The site on the probable Fe(2+)-trafficking protein of Koribacter versatilis posed a mixed chemical problem: a binder had to cover tryptophan, phenylalanine and proline rings while satisfying the glutamines and loop backbone lying between them. The binder here was a 124-residue nanobody. All structures and outcomes below are computed predictions, and none has been checked by experiment.

Target sequence: MAHMVKCVKLGREAEGLEEPPFDSELGQKIYNNVSAEAWRGWTEHQKMLLNEYRLQPWKKEHQEFLVQQMEAYFFGEGSEAPKEFVPPSH

Starting nanobody: EVQLVESGGGLVQPGGSLRLSCAASGFTFNLYFDSWVRQAPGKGLEWVAVILDDGSQKDYVDSVKGRFTISRDNAKKSLYLQMNSLRAEDTAVYYCARQVIGSGPVEDFDAAVRGQGTLVTVSS

The predicted pose of the binder on its target:
């Protein structure tokens, strides 16, 4: 079954995700407004963030950073990154 | 939809070794991490090891560092926990868990899909 959305990232109607990516308000917002195509673009961007910042996504602060980046990616300016989070030097 | 099934638990003497396996079925579109989580008798859940979906990063709780090794074989859709130098305090039901990146930190056990668990008993 095709779930169609007016994708905020693509600026057009496109096939959406089969289900929300997470059980949360943000997950539902993604489900209602983001196409499967745009989500795959985020997945590649997320992989880049994991590598560039050497994130450990099981840690709370790194998870919060990734969620803020996801919100900015799809919906514009999200919350600022936590002040205590410092990208790893290298 | 993902389903996880643990195996390999059993009775082992202190100082012994055991290897747990986790068979995953289904498909996960999102980036995720997997973990081993344990629950000792009368205690809450405690994560012990985590690994990224591509295997590129791992971490452990301090109490098992140097003794436990998490690994994965993506061709076999399997996750493993090699447990060496076992101690009585390692006695627990061990669960494998999968968690989509973005759903919460590893301590948010309700955000993960878990299997039924496998019992590890470390006793003389």
């Amino acid at each position: 079954m095709a779930h169609m959305v007016k994708c905020v990232k693509l600026g057009r109607e496109a096939e959406g995700l089969e289900e929300p990516p997470f059980d949360s308000e943000l997950g539902q917002k993604i489900y209602n407004n983001v196409s499967a195509e745009a989500w795959r673009g985020w997945t590649e961007h997320q992989k880049m963030l994991l590598n560039e910042y050497r994130l450990q996504p099981w840690k709370k602060e790194h998870q919060e950073f990734l969620v803020q980046q996801m919100e900015a990616y799809f919906f514009g300016e999200g919350s600022e990154a936590p002040k205590e989070f410092v990208p790893p030097s290298h | 939809e993902v389903q996880l099934v643990e195996s390999g638990g059993g009775l082992v003497q202190p100082g012994g070794s055991l290897r747990l396996s986790c068979a995953a079925s289904g498909f996960t579109f999102n980036l995720y991490f997997d973990s081993w989580v344990r629950q000792a008798p009368g205690k809450g859940l405690e994560w012990v090891a985590v690994i990224l979906d591509d295997g590129s990063q791992k971490d452990y709780v301090d109490s098992v560092k140097g003794r436990f090794t998490i690994s994965r074989d993506n061709a076999k859709k399997s996750l493993y926990l090699q447990m060496n130098s076992l101690r009585a305090e390692d006695t627990a039901v061990y669960y494998c868990a999968r968690q989509v990146i973005g759903s919460g930190p590893v301590e948010d056990f309700d955000a993960a899909v878990r299997g039924q668990g496998t019992l590890v008993t470390v006793s003389s």

Numbering runs sequentially along each chain, not by an antibody scheme. At the start, the nanobody's CDR1 lay against the target helix carrying Trp39 and Gln46, residues from all three CDRs gathered around target Pro57 and Trp58, and the CDR3 backbone hydrogen-bonded to target Gln63. Each candidate was built on the current lead, initially this design.

For Gln57 to Val with Ile101 to Trp, the prediction was impaired binding. In CDR2, Val57 touched target Trp58 but gave up glutamine's hydrogen bond to the target Leu55 backbone. In CDR3, the new indole left target Pro57 for Phe22, Trp39, Trp42, Gln46 and Met70. The nanobody shifted and its Asn30 lost target Trp39, so the new packing may have come at the expense of the original fit.

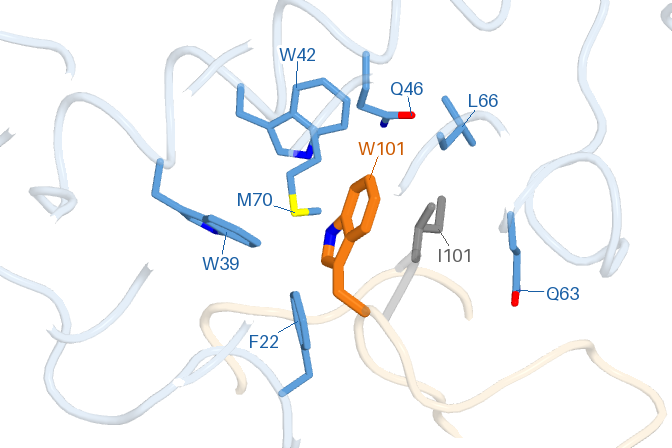
Ile101 to Trp, with the old side chain gray, the new one orange, and target residues including Phe22, Trp39, Trp42 and Met70 blue. Here and below, any dashes link polar atoms that lie close in one sampled model; the text follows the consensus of the predictions, so the two can differ.

Think of the next candidate, Asn30 to Ser with Gly102 to Leu, as a predicted downgrade. Ser30 in CDR1 let go of target Trp39, while Leu102 lay against target Leu50 and moved its backbone hydrogen bond from Gln63 to Gln46. With the nanobody docked differently, neither change could be singled out.

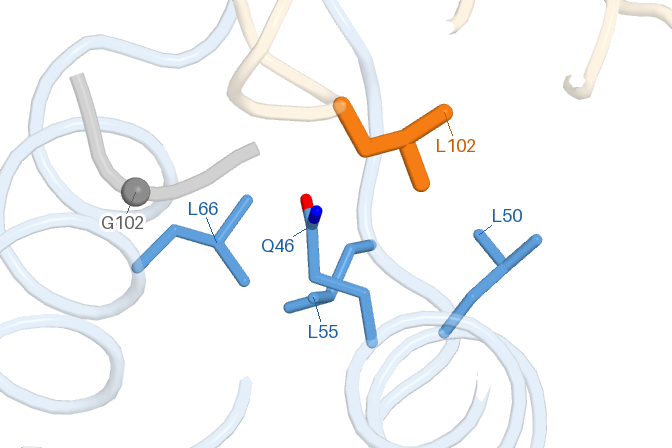
Gly102 to Leu near target Gln46 and Leu50, with the old binder laid onto the new pose.

Introduced together, Gln57 to Gly and Lys58 to Val compromised the computed affinity. The old CDR2 pair had bonded to the target Leu55 backbone and grazed Trp58. Neither replacement kept a stable contact, and the binding orientation changed, perhaps because this edge had lost a tether.

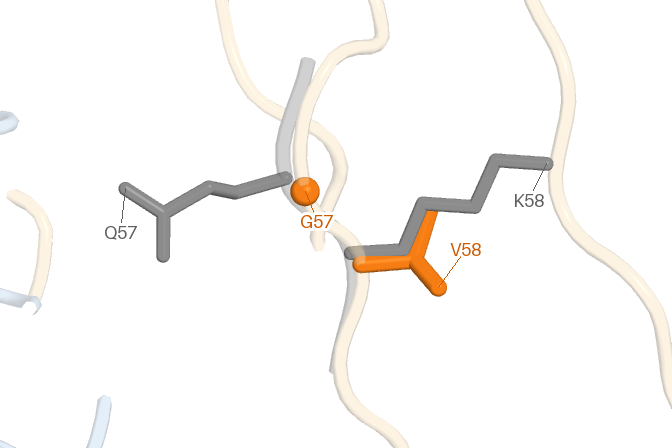
Gln57 to Gly and Lys58 to Val, with the old binder laid onto the new pose.

After Val100 to Ile and Val106 to Ile, both in CDR3, the nanobody was predicted to bind tighter. Residue 100 still only brushed target Pro21 and Phe22, and residue 106 still rested on target Trp58, hydrogen-bonded backbone to backbone. The contacts did not explain the gain, but this became the current lead.

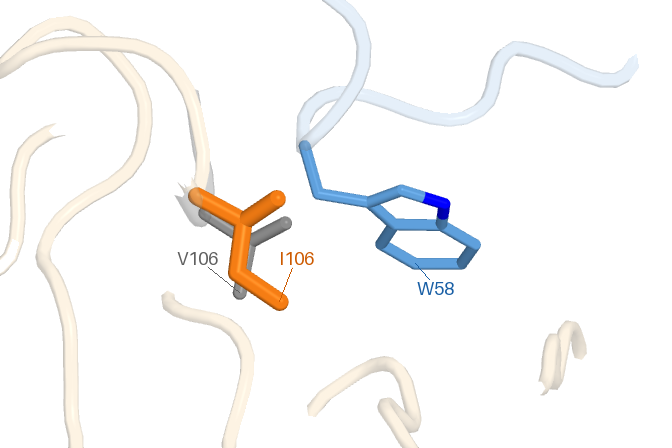
Val106 to Ile beside target Trp58.

The candidate carrying Asp59 to Asn and Ser103 to Trp was expected to bind far less tightly than the current lead. Asn59 added target Pro57 to its Trp58 contact. Residue 103 abandoned target Phe22 for those same two rings, bonding to the Pro57 backbone and Gln63. The nanobody took a different pose, plausibly because the indole competed for a surface already covered.

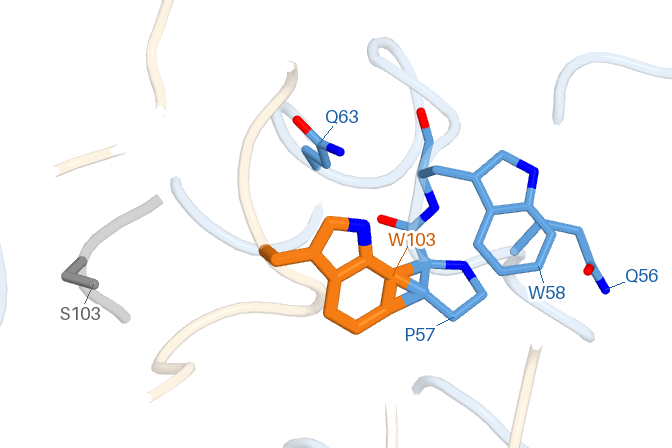
Ser103 to Trp near target Pro57, Trp58 and Gln63, with the old binder laid onto the new pose.

Modelling Leu31 to Ser with Ile100 to Trp gave impaired binding. In CDR1, leucine's packing along target Gln46 and Lys47 gave way to a hydrogen bond with Gln46, while Trp100, for all its size, merely skimmed target Pro21. The bonds from binder Asn30 to target Trp39 and binder Gly102 to target Gln63 also disappeared.

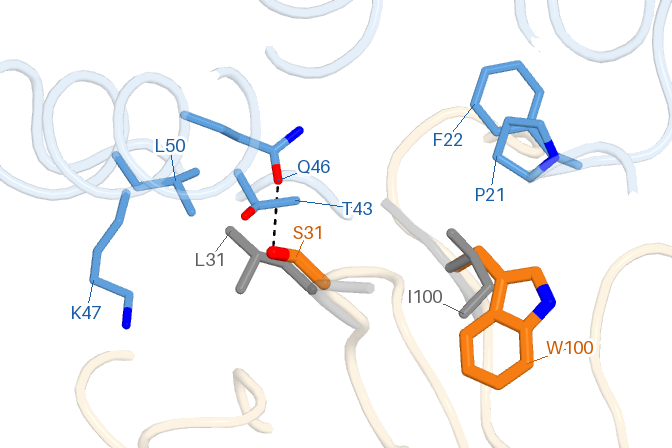
Leu31 to Ser and Ile100 to Trp with target Pro21, Phe22, Gln46 and Lys47.

Phe33 to Val with Ile100 to Phe amounted to a large predicted downgrade. Phe33 in CDR1 had covered target Pro57 and Trp58, which valine scarcely reached, and binder Leu52 lost Trp58 too. Phe100 offered only a glancing contact with target Gln63. Thinner packing around the two rings was a likely cost, although the changes were not separated.

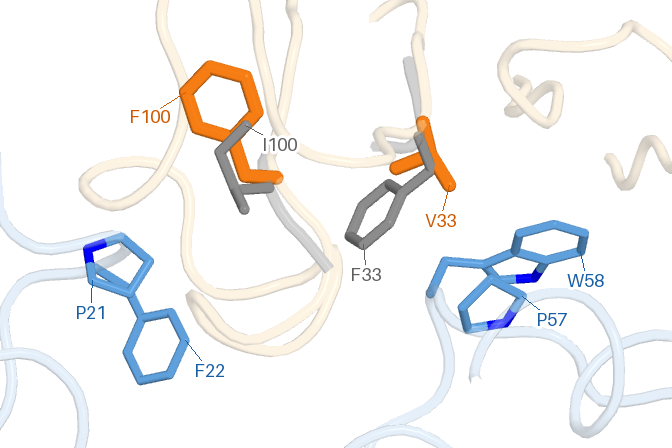
Phe33 to Val and Ile100 to Phe with target Pro21, Phe22, Pro57 and Trp58.

Put into the current lead, Asn30 to Ser and Ile106 to Pro severely compromised the modelled affinity. Ser30 lost the bond to target Trp39 and only grazed Arg40, Pro106 left target Trp58 altogether, and the nanobody docked differently. Proline has no amide hydrogen to donate, which could explain the broken backbone pairing.

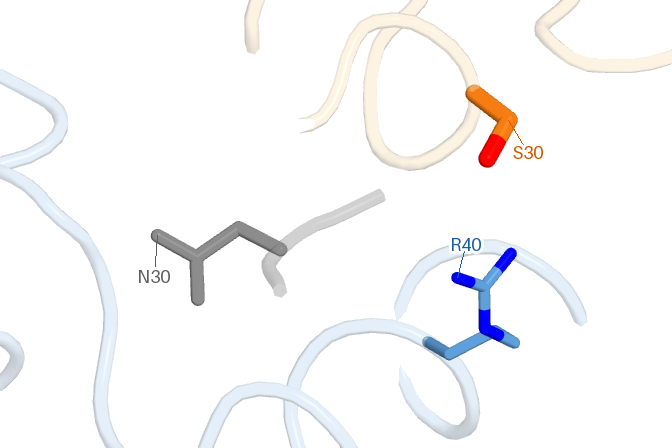
Asn30 to Ser near target Arg40, with the old binder laid onto the new pose.

After Gln57 to Lys and Ile101 to Leu, the nanobody was expected to bind much as before. Lys57 kept contact with target Trp58 and bonded to the backbones of Leu50 and Leu55. Leu101 held target Pro57 and added Gln46 and Leu50. Binder Leu52 came off Trp58, possibly offsetting these gains, and the changes were not kept.

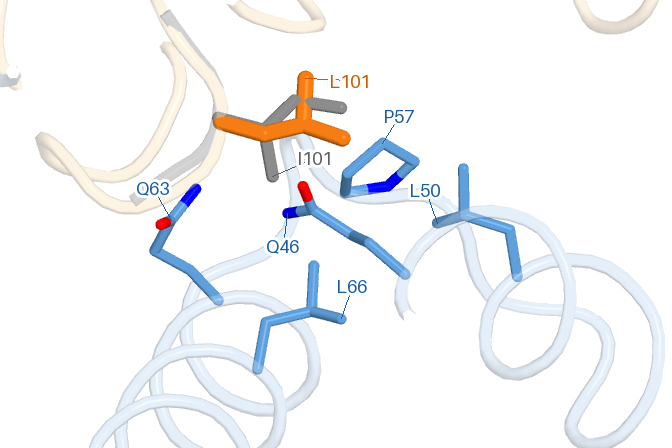
Ile101 to Leu among target Gln46, Leu50 and Pro57.

Taken as a pair, Phe29 to Leu and Ile106 to Pro gave looser predicted binding than the current lead. Leu29 lost the ring's contact with target Trp39. Pro106 stayed against target Trp58 this time, but again without the backbone bond. CDR3 also lost contacts with target Lys60 and Gln63, which new CDR2 contacts with target Arg54 and Gln56 apparently could not repay.

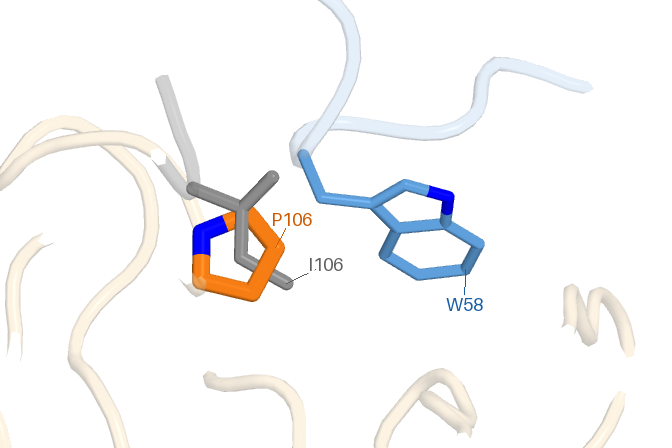
Ile106 to Pro beside target Trp58.

For Ile100 to Pro with Ser103 to Gly, the calculation returned essentially unaltered binding. Proline sat as lightly on target Pro21 and Phe22 as isoleucine had, and glycine loosened the contact with Phe22. Binder Asn30 swapped its bond to target Trp39 for one to the Pro21 backbone. Neither replaced side chain seemed essential, and the current lead stood.

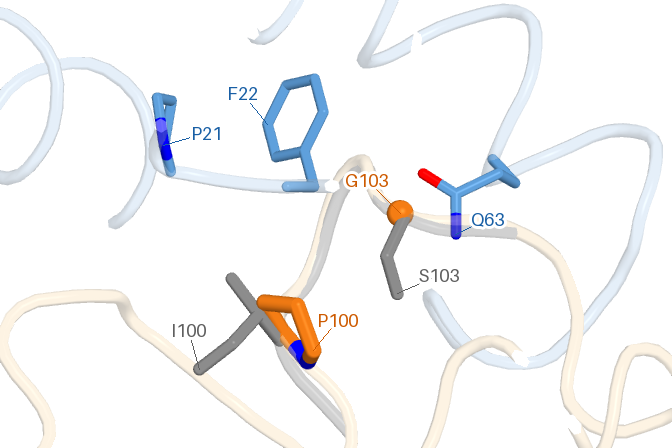
Ile100 to Pro and Ser103 to Gly with target Pro21, Phe22 and Gln63.

Asp54 to Val with Gly104 to Tyr came out as a steep downgrade in computed binding. Where Asp54 in CDR2 had grazed target Asn51, valine leaned on Lys47. Tyr104 reached target Glu64 but lost glycine's backbone bond to Gln63, and binder Leu52 and Asp59 both left target Trp58. The CDR3 turn may have had little room for a ring.

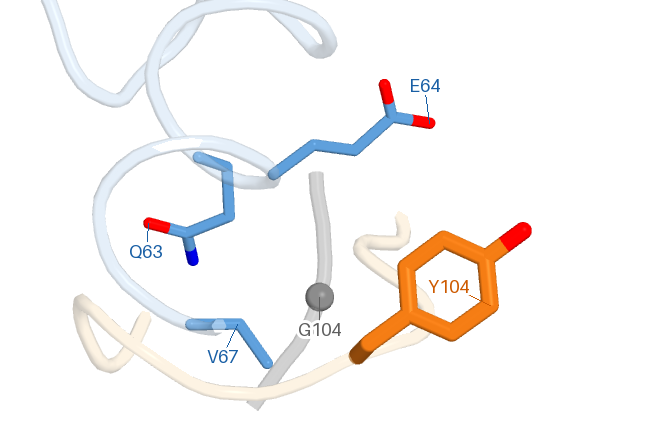
Gly104 to Tyr near target Gln63, Glu64 and Val67.

Introduced into CDR1, Phe29 to Pro and Asn30 to Gly improved the predicted affinity. Previously Phe29 had rested on target Trp39 while Asn30 supplied the hydrogen bond. Now the Pro29 backbone made that bond, with Gly30 hardly in contact. A rigid proline beside a pliable glycine may have helped present a carbonyl to the indole. This became the current lead.

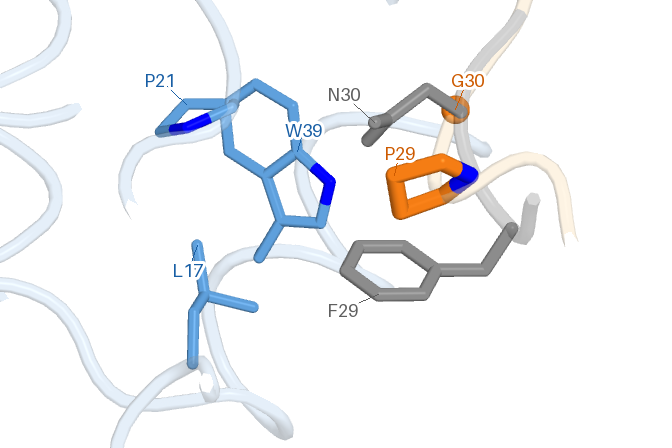
Phe29 to Pro and Asn30 to Gly with target Leu17, Pro21 and Trp39.

After Ile100 to Thr and Ser103 to Gly, modelled binding stayed about the same. Thr100 settled against target Pro21 and Phe22 and bonded to the Pro21 backbone, but Gly103 eased off Phe22 and binder Pro29 lost its bond to target Trp39. The exchange looked roughly even and was not carried forward.

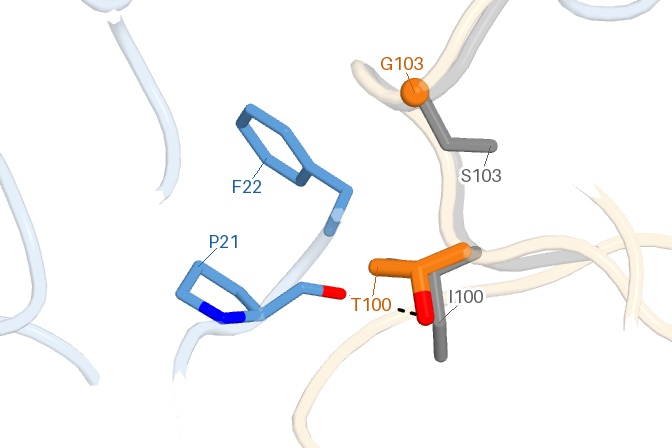
Ile100 to Thr and Ser103 to Gly beside target Pro21 and Phe22.

Taken together, Ile100 to Val and Ile106 to Val gave slightly tighter predicted binding than the current lead. Val100 now sat against target Phe22, Val106 preserved the packing and backbone bond with target Trp58, and binder Pro29 gained target Pro21. The restored valines were kept. Since isoleucines had been favored earlier, the preference may have depended on the remodelled CDR1.

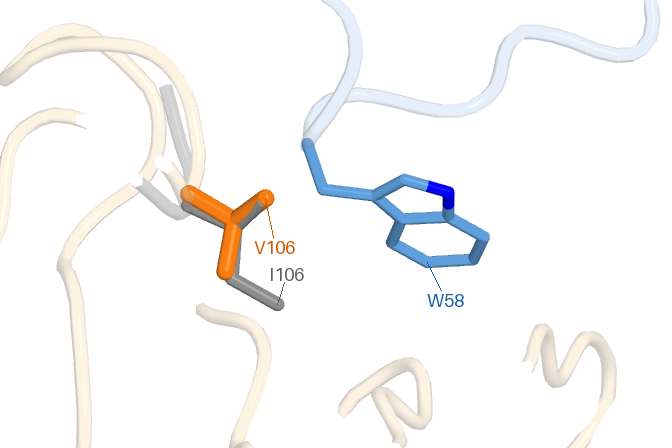
Ile106 to Val beside target Trp58.

That candidate was the best overall. It differed from the start only by Phe29 to Pro and Asn30 to Gly, yet was predicted to bind far better, with a confidently modelled interface.

Final nanobody: EVQLVESGGGLVQPGGSLRLSCAASGFTPGLYFDSWVRQAPGKGLEWVAVILDDGSQKDYVDSVKGRFTISRDNAKKSLYLQMNSLRAEDTAVYYCARQVIGSGPVEDFDAAVRGQGTLVTVSS

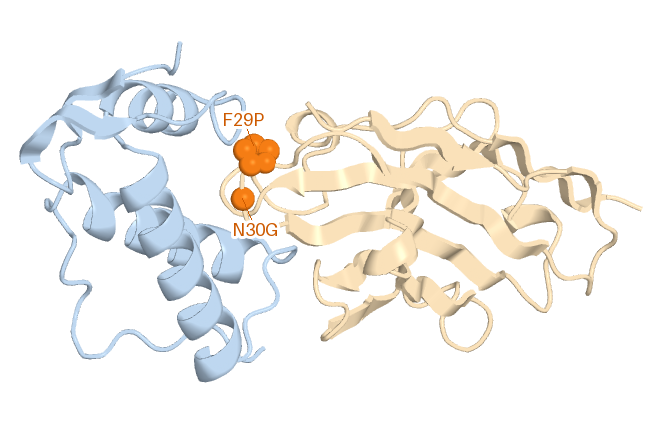
The final complex, with the target pale blue, the binder pale orange and the side chains that differ from the start as orange spheres.

For this target, the predictions favored a binder that enclosed target Pro57 and Trp58 with an aromatic Phe33 and aliphatic Val50, Leu52 and Val106 or Ile106, flanked by Asp59. A long polar side chain at binder position 57 and a medium aliphatic one at 101 suited the rim, with Leu31 lying along target Gln46 and Lys47. Backbone did much of the polar work: binder Pro29, next to Gly30, bonded to target Trp39, Gly102 and Gly104 to target Gln63, and residue 106 to target Trp58.

Because changes came in pairs, the things to avoid remain inferences. The predictions disfavored candidates with proline at binder position 106, bulky residues at 102 through 104, aromatic rings at 100 or 101, or smaller side chains at 31, 33 or 57. They favored a compact CDR3 that kept its backbone hydrogen bonds over one that reached for extra surface.